How does a binder grip a surface where greasy strands run into loops rich in polar and charged groups? Burying hydrocarbon is favorable, but any polar group buried with it gives up water and needs a new partner. That is the problem this site poses on the cyanophage baseplate Pam3 plug gp18 domain-containing protein from Acetobacteraceae, and the binder here is a nanobody.

The target sequence, possibly a single domain of the protein, is MIQIPLIPTPSQTMNVVLNQQSYRLDLYQRSTGLYLNLWRNSAMIVSGALCQNKNPIIHASYLGIGGDLLFIDTLGNDDPRYDGLGSRFILVFIAAGEKQ

The starting nanobody is QVQLVESGGGLVQAGGSLRLSCAASGSISSINIMGWYRQAPGKERELVAAITSSGSSLYADSVKGRFTISRDNAKNTVYLQMNSLKPEDTAVYYCNFLNIAYRGGPVAADRYWGKGTPVTVSS

Numbering runs sequentially along each chain, without an antibody scheme. All structures and outcomes come from prediction, and real binding may differ. Each mutant is made from the best design so far and compared with it, and every replacement is in the binder.

What do S56R and A109L do together? In CDR2, S56 hydrogen-bonds to the backbone of target G86, while A109 in CDR3 only grazes target K54.

Result: Predicted affinity rises sharply, and both replacements are kept. R56 reaches the backbone of target L6 with a hydrogen bond and lies against G86 and S87, and L109 rests on target K54 and I72. Elsewhere, binder T52 and L58 gain packing, while I31 and S54 lose contact. Both longer side chains probably cover surface the short ones leave open, though their shares cannot be separated.

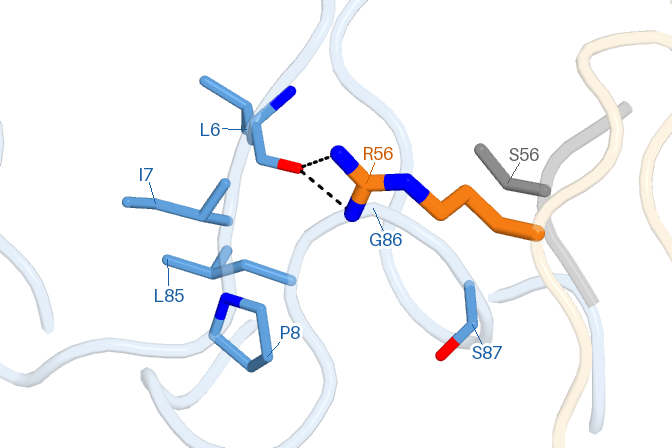
S56R near target L6, G86 and S87, with the old side chain gray, the new one orange and target residues blue. In every panel, a dashed line is a polar contact in that particular model; the text goes by what most predictions agree on, which may be fewer bonds.

What happens with S54R and L109P? Binder S54 in CDR2 brushes target Q3, and L109 rests on target K54 and I72.

Result: The mutant scores far below the best design so far and has no reliable pose. Proline shortens the side chain and constrains the CDR3 backbone, a plausible cause, but the arginine may contribute.

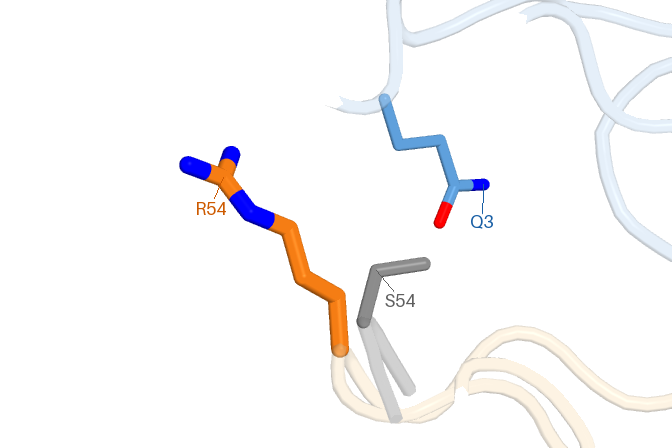
S54R beside target Q3, overlaid on the earlier pose.

How does A101N fare? This CDR3 alanine makes only glancing contact with target M1 and Q100.

Result: Predicted affinity is lower. N101 still grazes M1, and so small a change in contacts does not explain the loss.

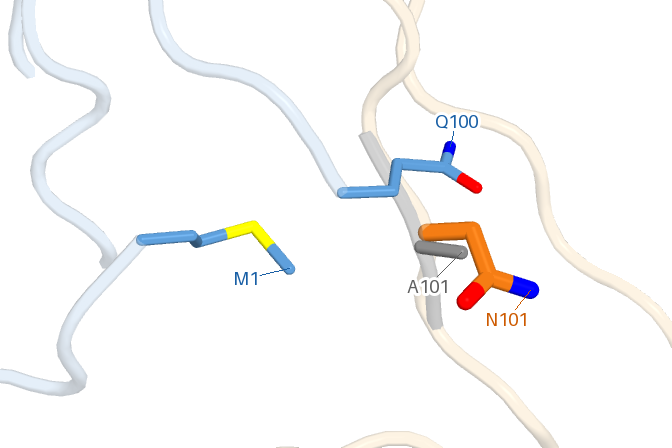
A101N with target M1 and Q100.

What is the effect of Y102S in CDR3? The tyrosine lies against target I94 and E98, and its backbone hydrogen-bonds to that of target Q100.

Result: The replacement is predicted to impair binding. S102 merely skims target M1, I94 and E98, and the backbone bond is gone. Serine is probably too small to cover the surface that the ring does.

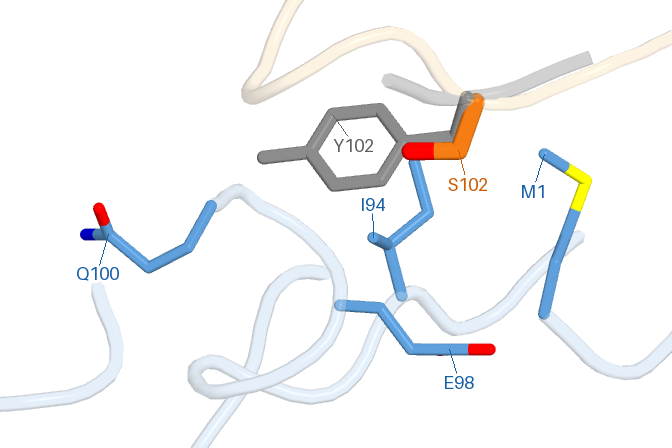
Y102S among target M1, I94, E98 and Q100.

What comes of T52N and L58I, both in CDR2? T52 sits against target S87, and L58 against target L75, S87 and R88.

Result: This pair scores above the best design so far and is carried forward. N52 hydrogen-bonds to the backbone of target G86, while I58 keeps the leucine's partners. An amide suits exposed loop backbone, so the new bond may be the reason, although isoleucine could also fit better.

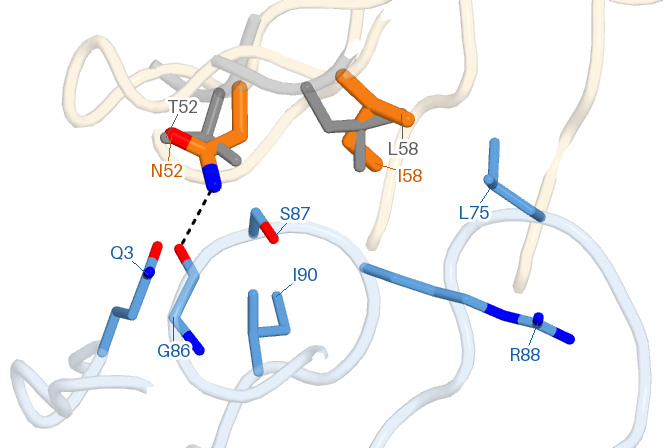
T52N and L58I near target L75, G86, S87 and R88.

What follows from V107T? This CDR3 valine leans on L70, in a target strand.

Result: Predicted affinity falls steeply, and the model finds no convincing pose. Threonine has nearly the shape of valine, with a hydroxyl in place of a methyl. The likely cost is a polar group set against hydrocarbon that cannot hydrogen-bond to it.

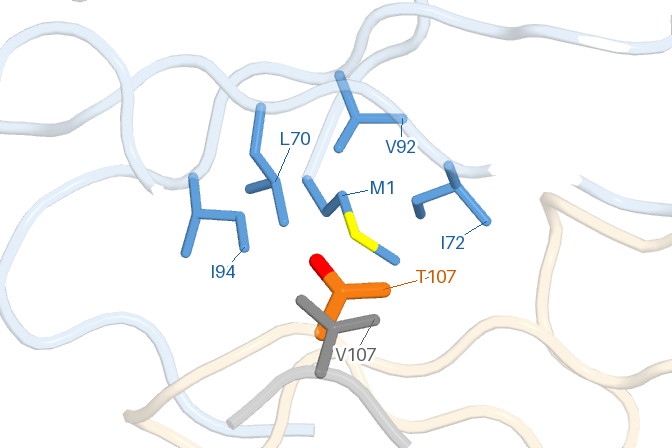
V107T overlaid on the earlier pose, near target L70, I72, V92 and I94.

How does the design respond to S57T with I100W? S57 in CDR2 barely reaches target S87, while binder I100 in CDR3 nestles against target M1 and I72.

Result: The pair is predicted to impair binding severely, and the binder's placement is uncertain. Tryptophan may be too bulky for the space beside I72, but it is not tested apart from S57T.

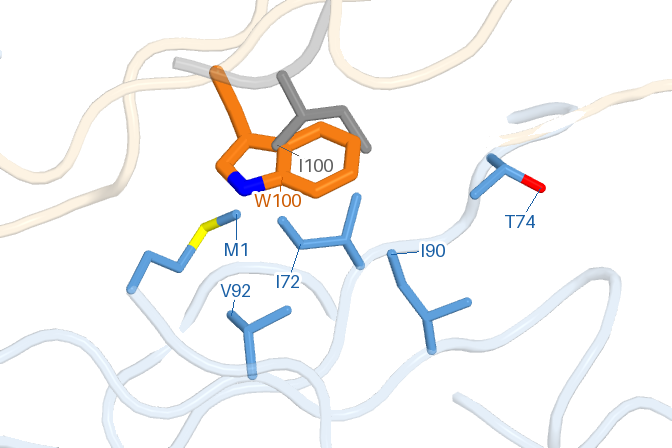
I100W among target M1, I72, T74, I90 and V92.

What about I31M together with Y102R? I31 in CDR1 covers target M1, I2 and Q3. Y102 lies on target I94 and E98, with backbone hydrogen bonding to Q100.

Result: Predicted affinity is much lower, with no trustworthy pose. A branched side chain and a ring both give way to flexible chains, one of them charged, and either change could loosen the hydrophobic fit.

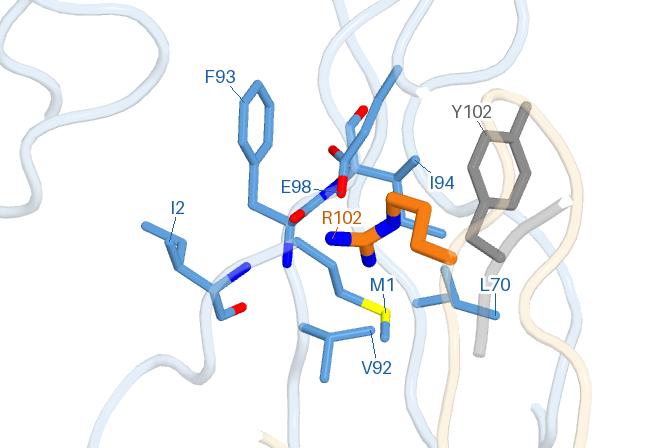
Y102R overlaid on the earlier pose, near target M1, I94 and E98.

And if Y102R is paired with L98S? Binder L98 in CDR3 presses on target T74, and Y102 has the same contacts with target I94, E98 and Q100.

Result: This mutant also scores far below the best design so far. S98 holds no stable contact, while R102 lies on target I94 and hydrogen-bonds to the backbone of E98. Binder L109 slips from target I72 to T74, and binder S54 and I100 pick up contacts. These gains apparently cannot make up for losing the leucine and the ring.

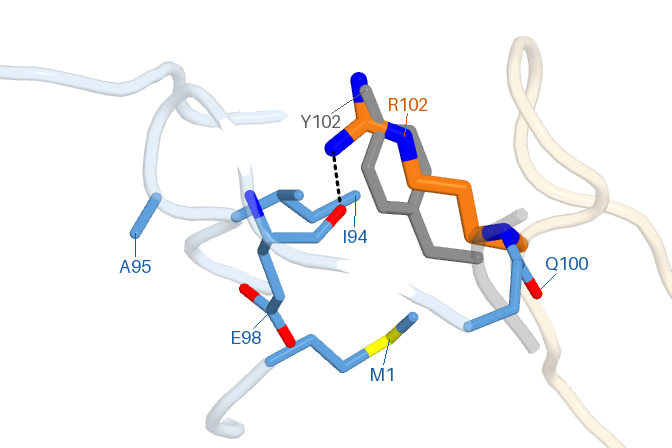
Y102R with target I94, E98 and Q100.

What does N52Y do alone? The asparagine hydrogen-bonds to the backbone of target G86.

Result: There is a large fall in predicted affinity. Y52 packs against target I90, but the hydrogen bond disappears, binder R56 loses its packing on G86 and S87, and binder I31 leaves target I2. The ring seems too large to sit here without displacing other contacts.

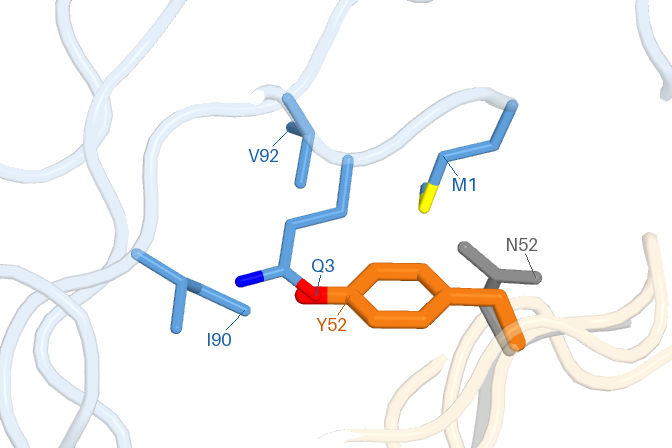
N52Y near target Q3, I90 and V92, with the old binder overlaid on the new pose.

Where do S54D and R56S lead? Binder S54 brushes target Q3 and G86. R56 bonds to the backbone of target L6 and lies along G86 and S87.

Result: Predicted affinity falls. D54 only grazes Q3, and S56 bonds to the G86 backbone and touches S87 but does not reach L6. That lost reach is a reasonable explanation, though the added negative charge may matter too.

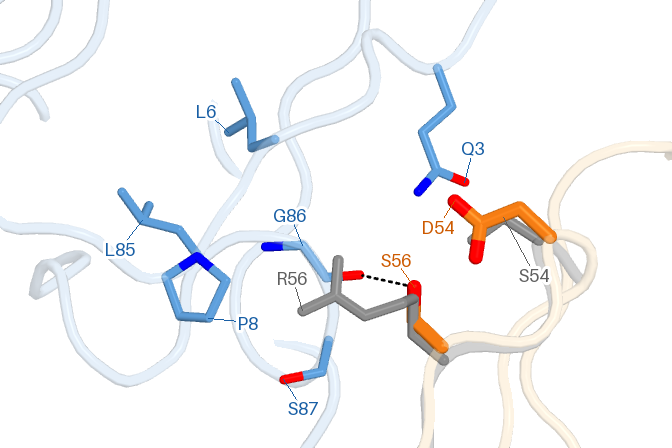
S54D and R56S with target Q3, L6, G86 and S87.

What difference does I33V make? This CDR1 isoleucine rests on target T74.

Result: The replacement is predicted to improve binding and is kept. V33 still rests on T74, binder N52 gains a hydrogen bond to the backbone of target S87, and binder I100 loses its packing on M1. Removing one carbon may let CDR2 settle more snugly against the target loop.

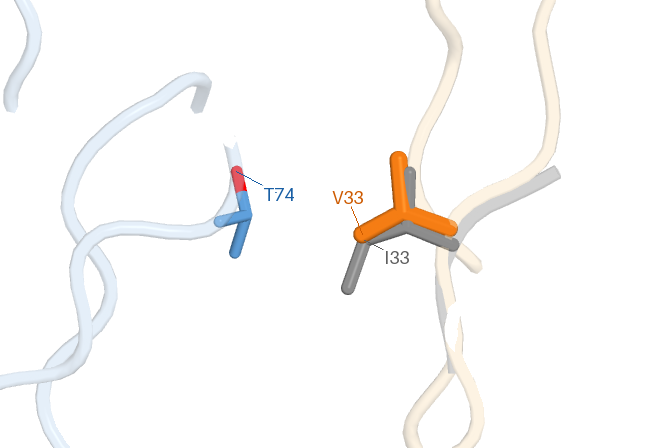
I33V beside target T74.

How do I31S and Y102S fare together? I31 covers target M1, I2 and Q3, and Y102 lies on target I94 and E98.

Result: The mutant scores below the best design so far. S31 hardly touches M1 and S102 retains only I94, although binder I100 regains M1. Lost packing is the likely cause, but since Y102S is already unfavorable alone, the part played by I31S is unclear.

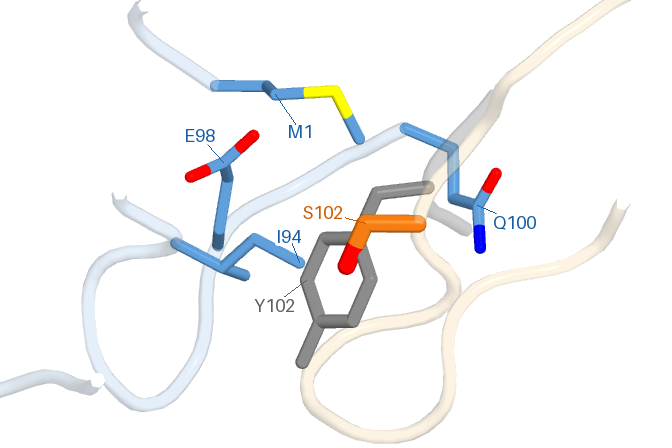
Y102S near target M1, I94, E98 and Q100.

What happens when R56S comes with A101G? R56 spans target L6, G86 and S87, whereas A101 just skims target M1.

Result: Predicted affinity is lower. S56 again bonds to the G86 backbone and touches S87, G101 still skims M1, and binder I100 packs on M1. The loss shared by both R56S mutants points toward the arginine, though glycine could also loosen CDR3.

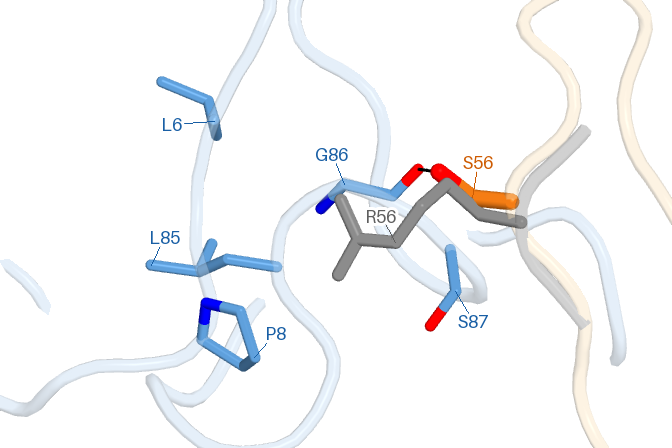
R56S with target L6, G86 and S87.

What is the effect of R56A with Y102R? R56 bonds to the backbone of target L6 and packs along G86 and S87, and Y102 covers target I94 and E98.

Result: Predicted affinity drops a long way, and no dependable pose emerges. Changing two separate points of attachment probably weakens both, with neither replacement isolated as the cause.

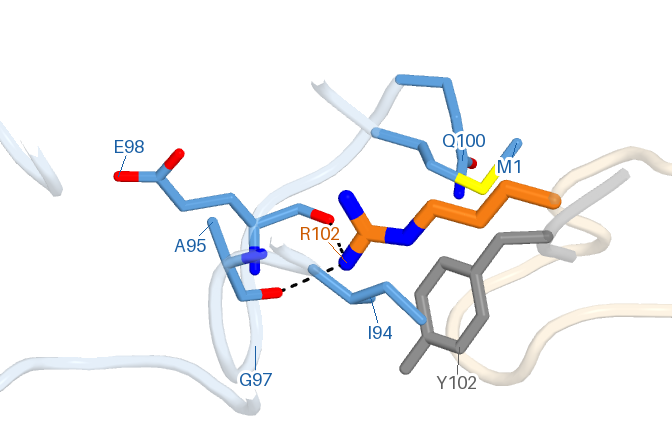
Y102R among target M1, I94, E98 and Q100.

How does A101L compare? The alanine has only a faint contact with target M1.

Result: Predicted affinity is essentially unchanged, and the alanine stays. L101 barely meets M1 either, so its extra hydrocarbon seems to find nothing to cover. Size alone is therefore unlikely to explain the earlier loss with asparagine.

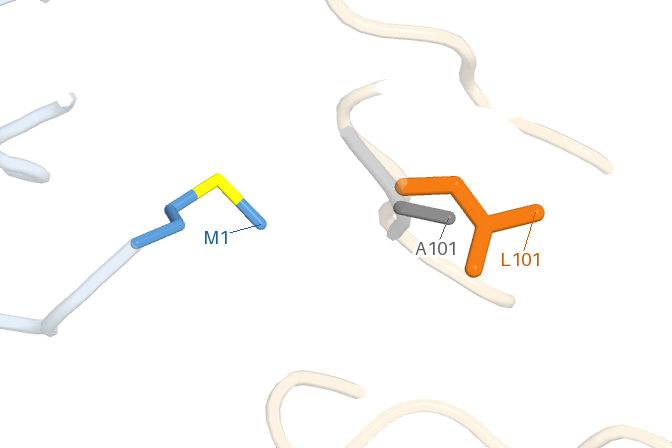
A101L beside target M1.

What do R56K and I58R bring? R56 bonds to the backbone of target L6 and lies on G86 and S87, while I58 sits against target L75, S87 and R88.

Result: The pair is predicted to impair binding. K56 keeps the packing but loses the hydrogen bond, suggesting that positive charge is not enough. R58 touches only target R88, giving up L75 and S87 and bringing like charges together. Either replacement could account for the loss.

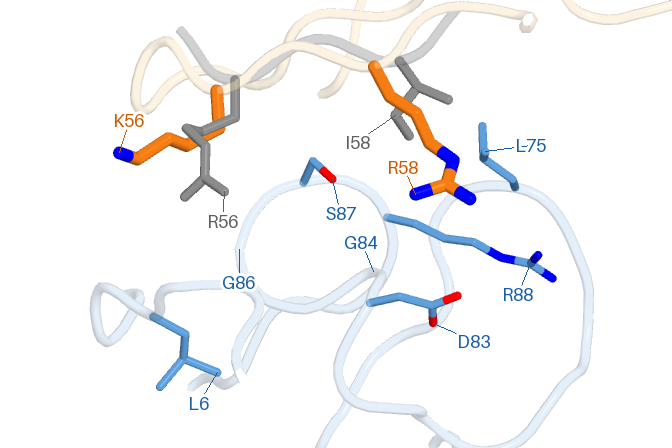
R56K and I58R near target L6, L75, G86, S87 and R88.

What results from S54F with A101L? Binder S54 brushes target Q3 and G86, and A101 brushes target M1.

Result: The mutant scores about level with the best design so far, and neither replacement is kept. F54 packs against Q3, while L101 still only grazes M1. As A101L is neutral alone, position 54 appears to accept a ring without profiting from it.

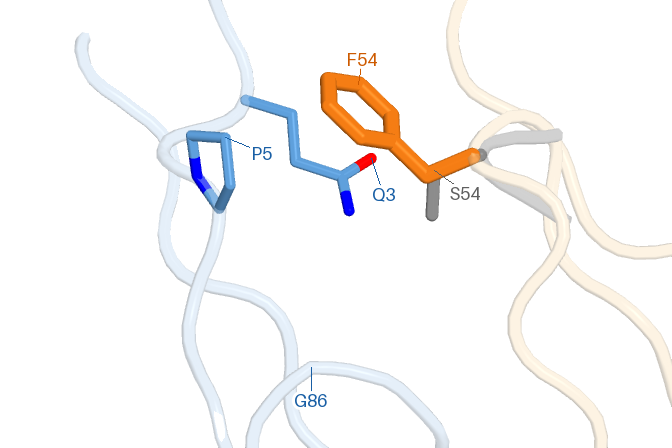
S54F with target Q3, P5 and G86.

The best design overall carries I33V, T52N, S56R, L58I and A109L. Its modelled interface is confident, and its predicted affinity is far higher than that of the start.

The final sequence is QVQLVESGGGLVQAGGSLRLSCAASGSISSINVMGWYRQAPGKERELVAAINSSGRSIYADSVKGRFTISRDNAKNTVYLQMNSLKPEDTAVYYCNFLNIAYRGGPVALDRYWGKGTPVTVSS

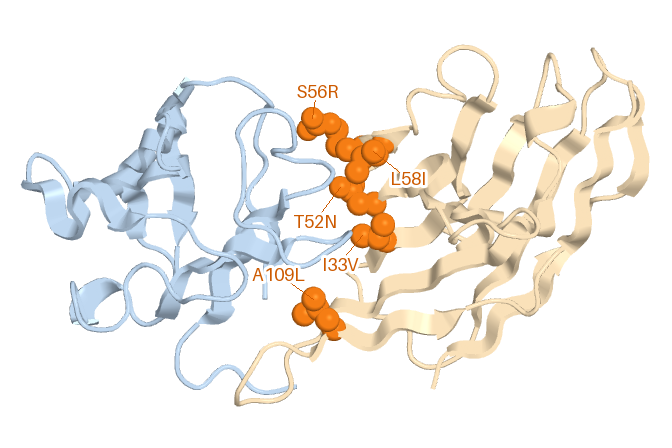
The whole final complex, with the target pale blue, the binder pale orange and side chains that differ from the start as orange spheres.

What does this target want from a binder? On its strands, the predictions favor well-fitted hydrophobic side chains from CDR3: V107 on target L70, I100 and L109 around target I72, and the Y102 ring on target I94 and neighboring E98. Binder I31 covers the target's N-terminus. Around target T74 and L75 they favor aliphatic residues, namely binder V33, L47, I58 and L98, with valine preferred to isoleucine at 33, while binder R111 bonds to the T74 backbone.

Along the other target loops, the predictions favor side chains that hydrogen-bond to backbone: a compact asparagine at binder 52 for G86 and S87, and a long arginine at 56 for L6. Extra hydrophobic bulk at binder 54 or 101 brings no predicted gain.

The clearest replacements to avoid in the binder, each unfavorable alone in the predictions, are threonine at 107, tyrosine at 52, serine at 102 and asparagine at 101. Arginine at 58 or 102, tryptophan at 100, proline at 109, serine at 98 and giving up R56 are also suspect, though the evidence against them comes only from paired replacements.